# Nanobody edits against a Chloroflexota cytidine deaminase

The target is cytidine deaminase from Chloroflexota: MEITQEEKAELIQRALEARKYVYAPYSNYAVGAALLTESGDIFHGVNVENASYPLSMCAERNAVFKSISRGHKKFKAIVVATENGGSPCGACRQVLSEFGLHTLVITVNGEGQPTLETTVGDLLPDAFRPQDLPTV

The starting nanobody, numbered sequentially along its chain: QVKLQQSGGGLVQPGGSLRLSCAASESISGVNVMGWYRQAPGNQRELVATISQRGSTYYADSVKGRFTISRDNAKNTVYLQMNNLEPGDTAVYYCNLLNIDDDGNVRIYWGQGTQVTVSS

Structure prediction before any mutation:
């Protein structure tokens, strides 16, 4: 699935802006995400840390959950902004894969420069899919 | 080097209107998104509105229906029409431009800021 350069610019701007609203007092690592749906809507998320570390929630998953809560289940792309342009964690890759392997994943650094452009399927080869579950 | 020059702003009573302008010093290759942010004393800078070259817009919930962003691509200028101003709109307003050039490089430019004050 491809996006236009204008869509990419909008997503980068929104992901960078989202980083300002993170709750990351334990790591001080700000992650912002901007998720583009097939309908053209953009939903953003930020990482929200918890003192009980396993309860922390990444920006990508927060963006997906917001999109789903608004009835949007088909995605075109997600931009993930961090200071150094790091990749999504494995849990975030799995959550994204639930809604399709074609979704574009673009990571950018704190200046908005792309550091990785790929798909969910490339990031999670041989993903555990809904098709792997028994049908009853 | 691209510079963003802002104009407009000032003091207005509640319910009043203001129009902000921001001009880029030169045409920029590739694509861009222009927008407006604001920062009240003691707060973080927050996004107000954006507009793409094709006219696709986004508005923060706090300004929807009251503010209108527009642009003139020939003049490399973005505008913010602010209607029904409230004391909570008091802030320094910053113009922003995010560019992706023909080589894929991203550049971000900020204007100098313009004070908007809404008081009775």
């Amino acid at each position: 699935m491809e996006i236009t350069q204008e869509e990419k610019a909008e997503l980068i701007q929104r992901a960078l802006e989202a980083r300002k609203y993170v709750y990351a007092p334990y790591s001080n690592y700000a992650v912002g995400a901007a998720l583009l749906t097939e309908s053209g809507d953009i939903f953003h998320g930020v990482n929200v840390e918890n003192a009980s570390y396993p309860l922390s929630m990444c920006a990508e998953r927060n963006a997906v959950f917001k999109s789903i809560s608004r009835g949007h289940k088909k995605f075109k792309a997600i931009v993930v902004a961090t200071e150094n342009g790091g990749s999504p964690c494995g849990a975030c890759r799995q959550v994204l894969s639930e809604f399709g392997l074609h979704t574009l994943v673009i990571t950018v650094n704190g200046e908005g420069q792309p550091t990785l452009e790929t798909t969910v399927g490339d990031l999670l080869p041989d993903a555990f899919r809904p098709q792997d579950l028994p049908t009853v | 080097q691209v510079k963003l020059q802002q104009s407009g702003g000032g003091l207005v009573q509640p319910g009043g209107s203001l129009r902000l302008s921001c001009a880029a010093s030169e045409s920029i290759s590739g694509v861009n998104v222009m927008g407006w942010y604001r920062q009240a004393p003691g707060n973080q800078r927050e996004l107000v509105a954006t507009i793409s070259q094709r006219g696709s817009t986004y508005y923060a919930d706090s300004v929807k229906g009251r503010f209108t962003i527009s642009r003139d691509n020939a003049k490399n200028t973005v505008y913010l029409q602010m209607n029904n101003l409230e004391p909570g709109d008091t802030a320094v307003y910053y113009c922003n431009l995010l560019n992706i050039d023909d080589d894929g490089n991203v550049r971000i430019y900020w204007g100098q800021g313009t004070q908007v004050t809404v008081s009775s």

All structures and outcomes here are computed predictions, and none has been confirmed by experiment.

## S to T at position 52

The first variant changes S to T at position 52, in the nanobody's CDR2, where the serine only grazes the target's helical residues E6 and E10. The edit is expected to help, and this variant becomes the parent sequence. T52 packs against E6, although the binder's R54 loses its salt bridge to that glutamate. Threonine's extra methyl group probably gives a closer fit against the helix.

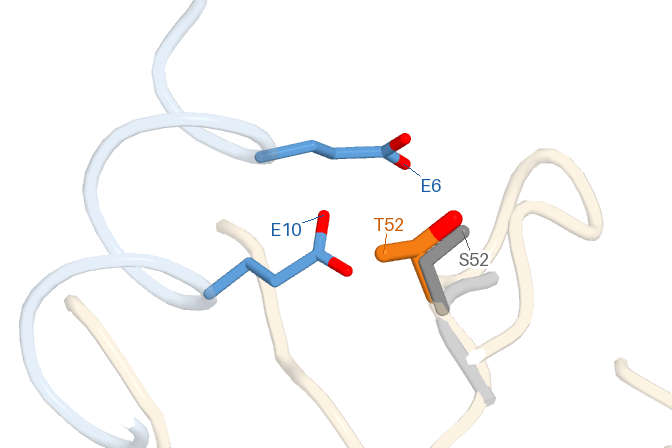
S to T at position 52 near E6 and E10, with the old side chain in gray, the new one in orange and target residues in blue. The close-ups each come from a single predicted structure, whose polar contacts are dashed; the description keeps to bonds found in a majority of the models.

## L to F at position 98

L98, in CDR3, rests against the target's A9 and Q13. Changing it to F is predicted to weaken binding, so leucine stays. The ring keeps those contacts and reaches the target's I12, while the binder's T52 gains packing on E10. These gains do not explain the outcome, though a rigid ring may fit less comfortably here.

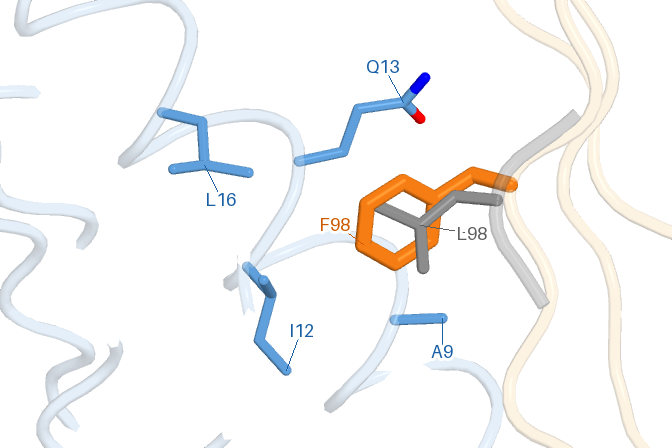
L to F at position 98, with the target's A9, I12, Q13 and L16.

## N to V at position 96

N96, at the base of CDR3, has no consistent contact with the target. Replacing it with V is expected to hurt badly, and the edit is dropped. The variant has no reliable predicted placement on the target. Asparagine may support the shape of CDR3 in a way that a branched, nonpolar side chain cannot.

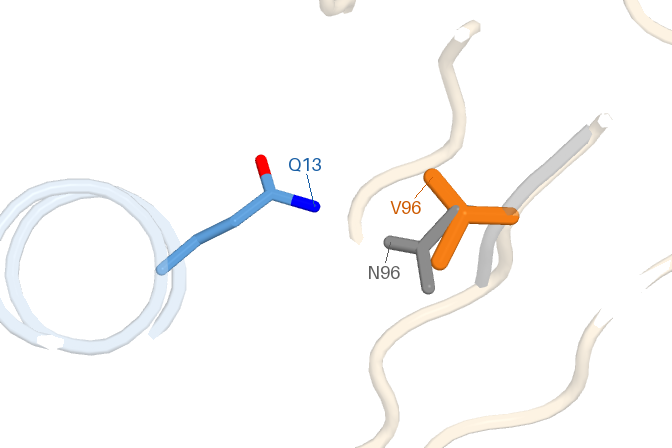
N to V at position 96 near the target's Q13, with the variant laid onto the earlier design's pose.

## L to I at position 98

This variant changes L to I at position 98, again replacing the leucine that lies against the target's A9 and Q13. Predicted binding is much weaker, and the parent sequence stands. The nanobody adopts a different pose, with I98 against the target's loop residue P114. Isoleucine matches leucine in size but branches nearer the backbone, which suggests that shape matters at this position.

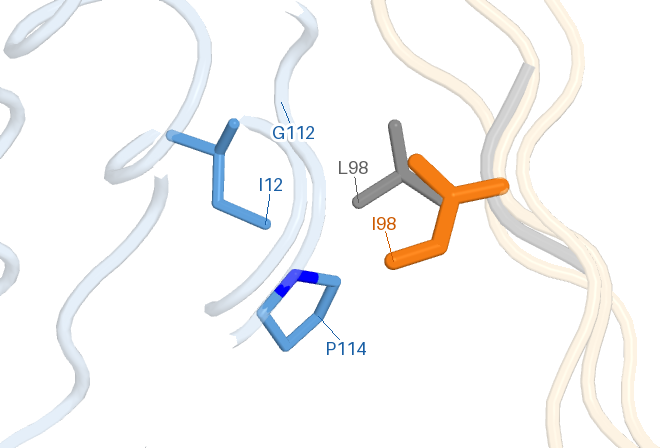
L to I at position 98 with the target's I12, G112 and P114, the old binder laid onto the new pose.

## Y to D at position 58

The binder's Y58, in CDR2, packs against R14 on the target helix. An edit to D is expected to hurt and is not kept. D58 still touches R14 and forms a salt bridge with it, and the binder's R54 regains its bridge to E6. Charge pairing apparently does not make up for the broad face that a tyrosine ring offers an arginine.

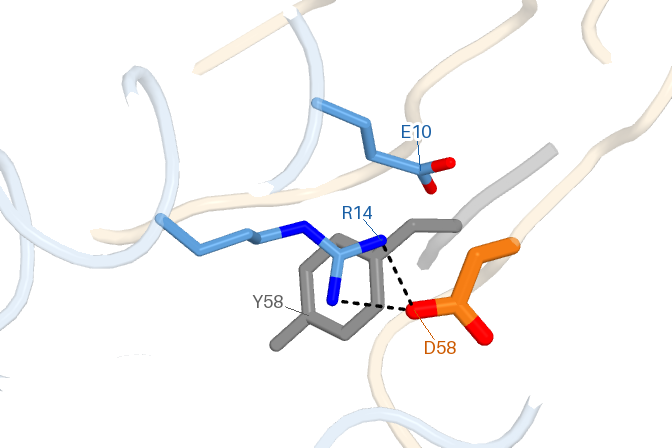
Y to D at position 58, with the target's E10 and R14.

## G to N at position 104

In CDR3, G104 only brushes the target's Q113 and P114. Changing G to N is predicted to strengthen binding, and N104 joins T52 in the parent sequence. The asparagine hydrogen-bonds to the target's K8 and E117 and makes a backbone hydrogen bond to Q113. Its amide can both accept and donate hydrogen bonds, which likely suits a spot between a lysine and a glutamate.

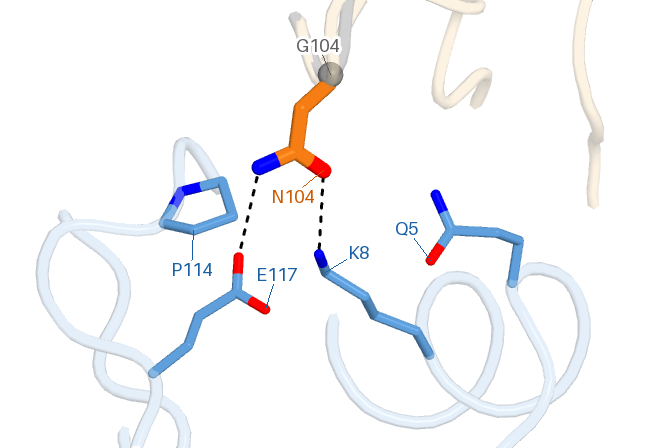
G to N at position 104, with the target's Q5, K8, P114 and E117.

## L to F at position 98, with N104 in place

In the updated parent sequence, L98 touches the target's I12 as well as A9 and Q13. Here the change to F is expected to hurt substantially, so it is set aside. F98 reaches the same residues, but V33 in CDR1 loses its packing on the target's A9 and E10. The larger ring may lift that neighboring part of the binder off the helix.

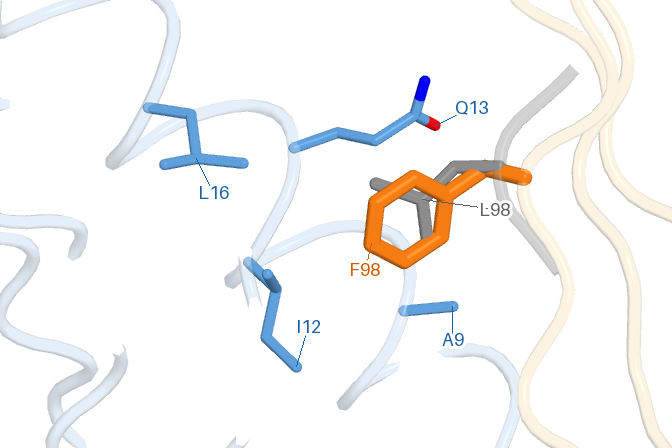
L to F at position 98 in the N104 design, with the target's A9, I12, Q13 and L16.

## N to T at position 105

N105, in CDR3, makes only glancing contact with the target's Q113. Swapping it for T leaves predicted binding about the same, and the parent sequence keeps asparagine. Threonine touches Q113 just as lightly, so the side chain here seems to contribute little directly.

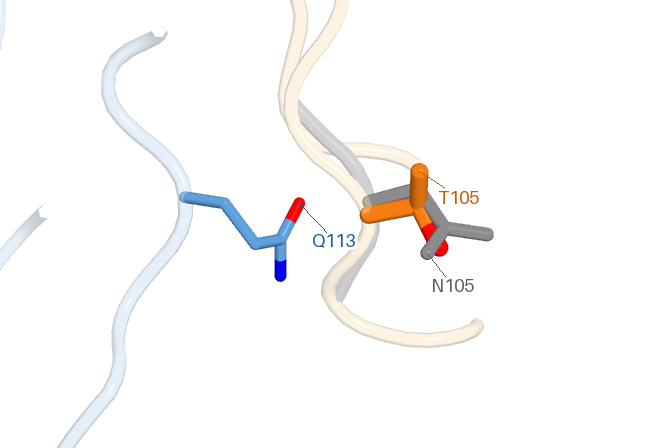
N to T at position 105, beside the target's Q113.

## N to G at position 105

The next edit is N to G at position 105, removing the side chain from the residue that grazes the target's Q113. It is predicted to weaken binding sharply and is discarded. No dependable pose emerges for this variant. Since threonine is tolerated, the likelier cause is glycine's backbone freedom, which could unsettle the loop between the binder's contact residues N104 and V106.

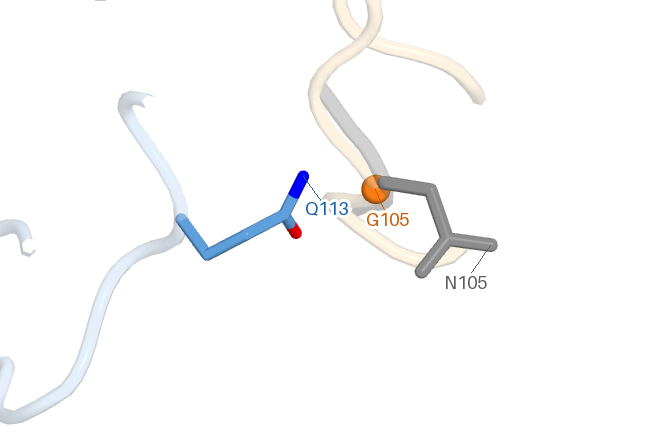
N to G at position 105, beside the target's Q113.

## S to R at position 56

The binder's S56, in CDR2, sits at the fringe of the target's E10. Changing S to R is expected to help, and the parent sequence now carries T52, R56 and N104. R56 packs along E10, forms a salt bridge with it and hydrogen-bonds to the backbone of the target's G40, in a nearby strand. Arginine's length and positive charge probably let it engage groups that serine can hardly reach.

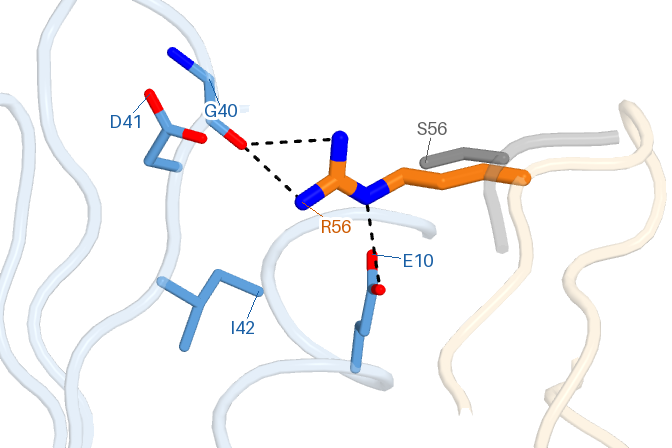
S to R at position 56, with the target's E10, G40, D41 and I42.

## Y to Q at position 58

This variant changes Y to Q at position 58, where the ring still lies against the target's R14. Weaker binding is predicted, so tyrosine remains. Q58 hydrogen-bonds to R14 but gives up the packing. As with aspartate, a polar contact seems a poor trade for the aromatic surface.

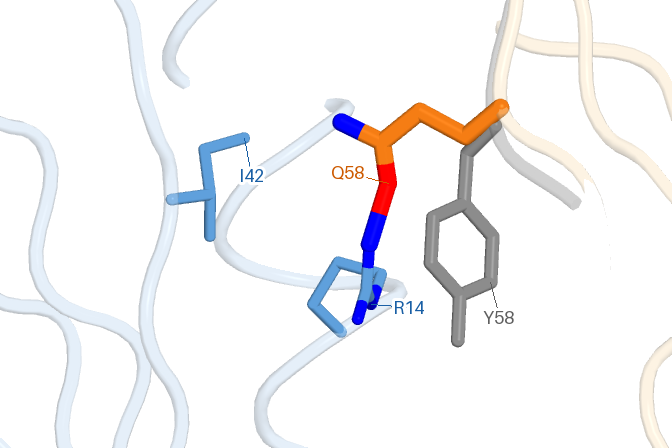
Y to Q at position 58, with the target's R14 and I42.

## L to F at position 98, with R56 and N104 in place

L98 continues to pack on the target's A9, I12 and Q13. In this parent sequence, the edit to F is expected to make little difference, and leucine is retained. F98 holds the same contacts, while the binder's V33 loses E10 but keeps A9. That smaller disturbance may be why the ring is tolerated here. The effect of phenylalanine appears to depend on the surrounding sequence, though it brings no predicted gain in any of these settings.

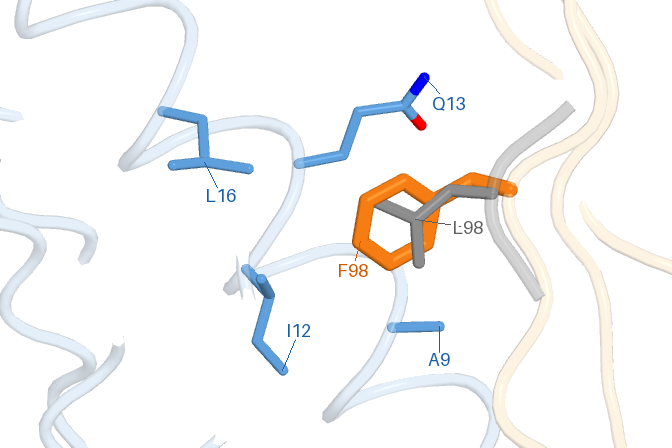
L to F at position 98 in the R56 and N104 design, with the target's A9, I12, Q13 and L16.

## N to H at position 105

N105 still only skims the target's Q113, and this variant replaces it with H. The edit is expected neither to help nor to hurt appreciably, and it is not carried forward. Histidine is equally peripheral to Q113, consistent with a position that accepts varied side chains but relies on a restrained backbone.

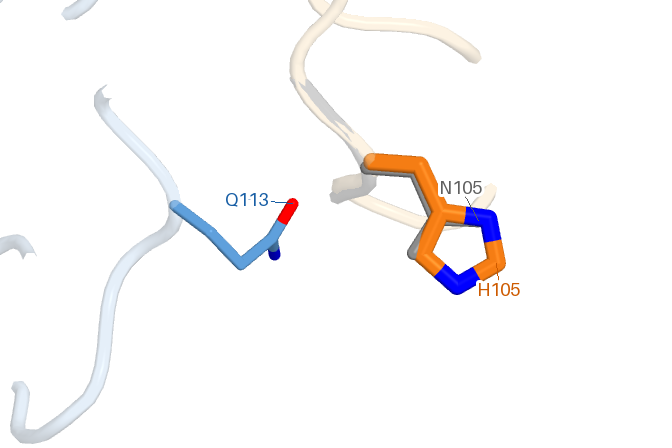
N to H at position 105, beside the target's Q113.

## Y to S at position 58

Changing Y to S at position 58 puts a small hydroxyl side chain in place of the ring that packs on the target's R14. This is predicted to weaken binding, leaving the parent sequence unchanged. S58 hydrogen-bonds to R14, and the binder's R54 recovers its salt bridge to E6. Aspartate, glutamine and serine all make polar contacts with R14 yet fall short, which points to the ring as the useful feature.

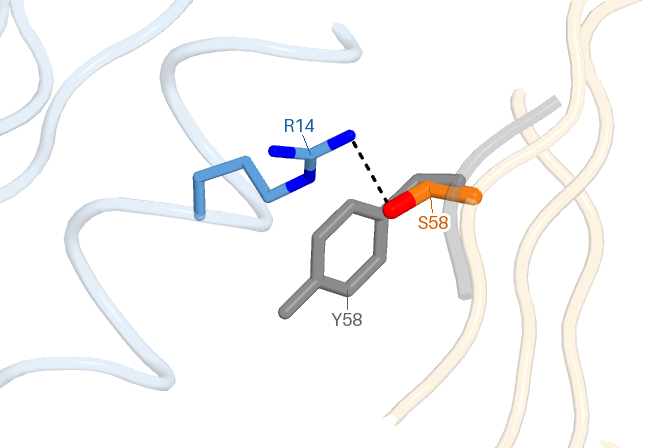
Y to S at position 58, beside the target's R14.

## N to P at position 104

The binder's N104 hydrogen-bonds to the target's K8 and E117 and makes a backbone hydrogen bond to Q113. An edit to P is expected to hurt severely, so asparagine stays. P104 loses all of these bonds and only grazes the target's Q5. Proline has neither a polar side chain nor a backbone NH, and its rigid ring may also redirect the loop.

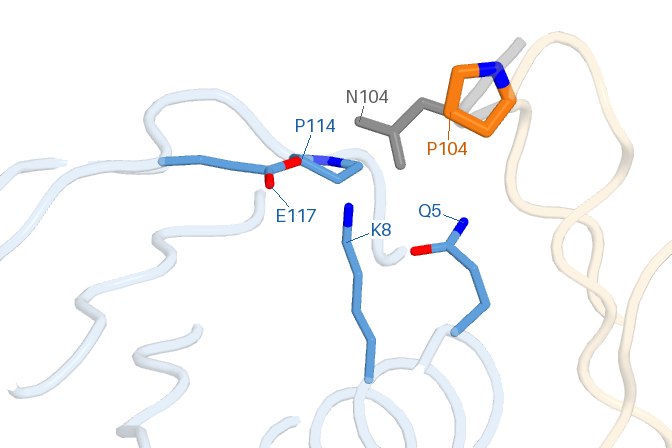
N to P at position 104, with the target's Q5, K8, P114 and E117.

## The resulting design

The best design overall carries S to T at position 52, S to R at position 56 and G to N at position 104. It has a confidently modelled interface and is predicted to bind much more strongly than the starting nanobody.

Its sequence is: QVKLQQSGGGLVQPGGSLRLSCAASESISGVNVMGWYRQAPGNQRELVATITQRGRTYYADSVKGRFTISRDNAKNTVYLQMNNLEPGDTAVYYCNLLNIDDDNNVRIYWGQGTQVTVSS

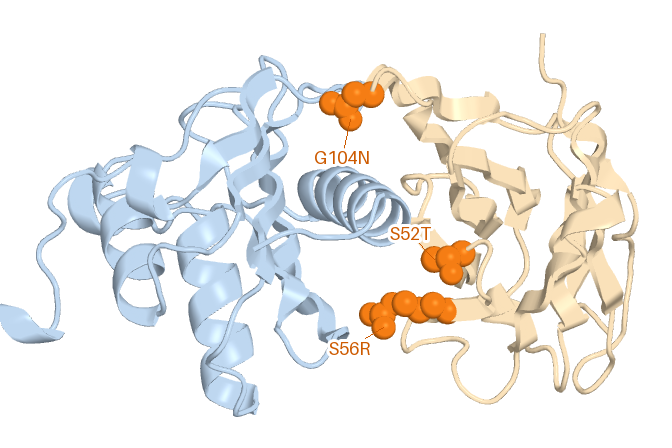
The whole final complex, with the target in pale blue, the binder in pale orange and the side chains that differ from the start as orange spheres.

## What this target wants from a binder

The predictions favor a binder that lies along the target helix from Q5 to K20 and also holds the G112 and Q113 loop. Nonpolar residues cover much of the helix: the binder's V31 meets Q5 and E6, V33 meets A9 and E10, I100 meets K8 and A9, and L98 meets A9, I12 and Q13. The binder's V106 packs on the loop and makes a backbone hydrogen bond to Q113. Framework residues L47 and R45 add backbone hydrogen bonds to the target's E17 and K20, respectively. Of these positions, only 98 is varied here, and leucine is the most dependable choice.

The predicted gains come from giving small, lightly engaged binder residues more to do. Position 52 favors threonine, which packs on the target's E10 in the final design, while R54 packs on E6. Position 56 favors a long, positive arginine reaching E10 and G40, and position 104 an amide linking K8 and E117. Position 58 favors tyrosine's aromatic ring against the target's R14.

The predictions argue against smaller polar or acidic residues at binder position 58, even when they bond to R14, and against isoleucine or phenylalanine at 98. They also disfavor valine at 96, proline at 104 and glycine at 105, all of which may disturb the shape of CDR3.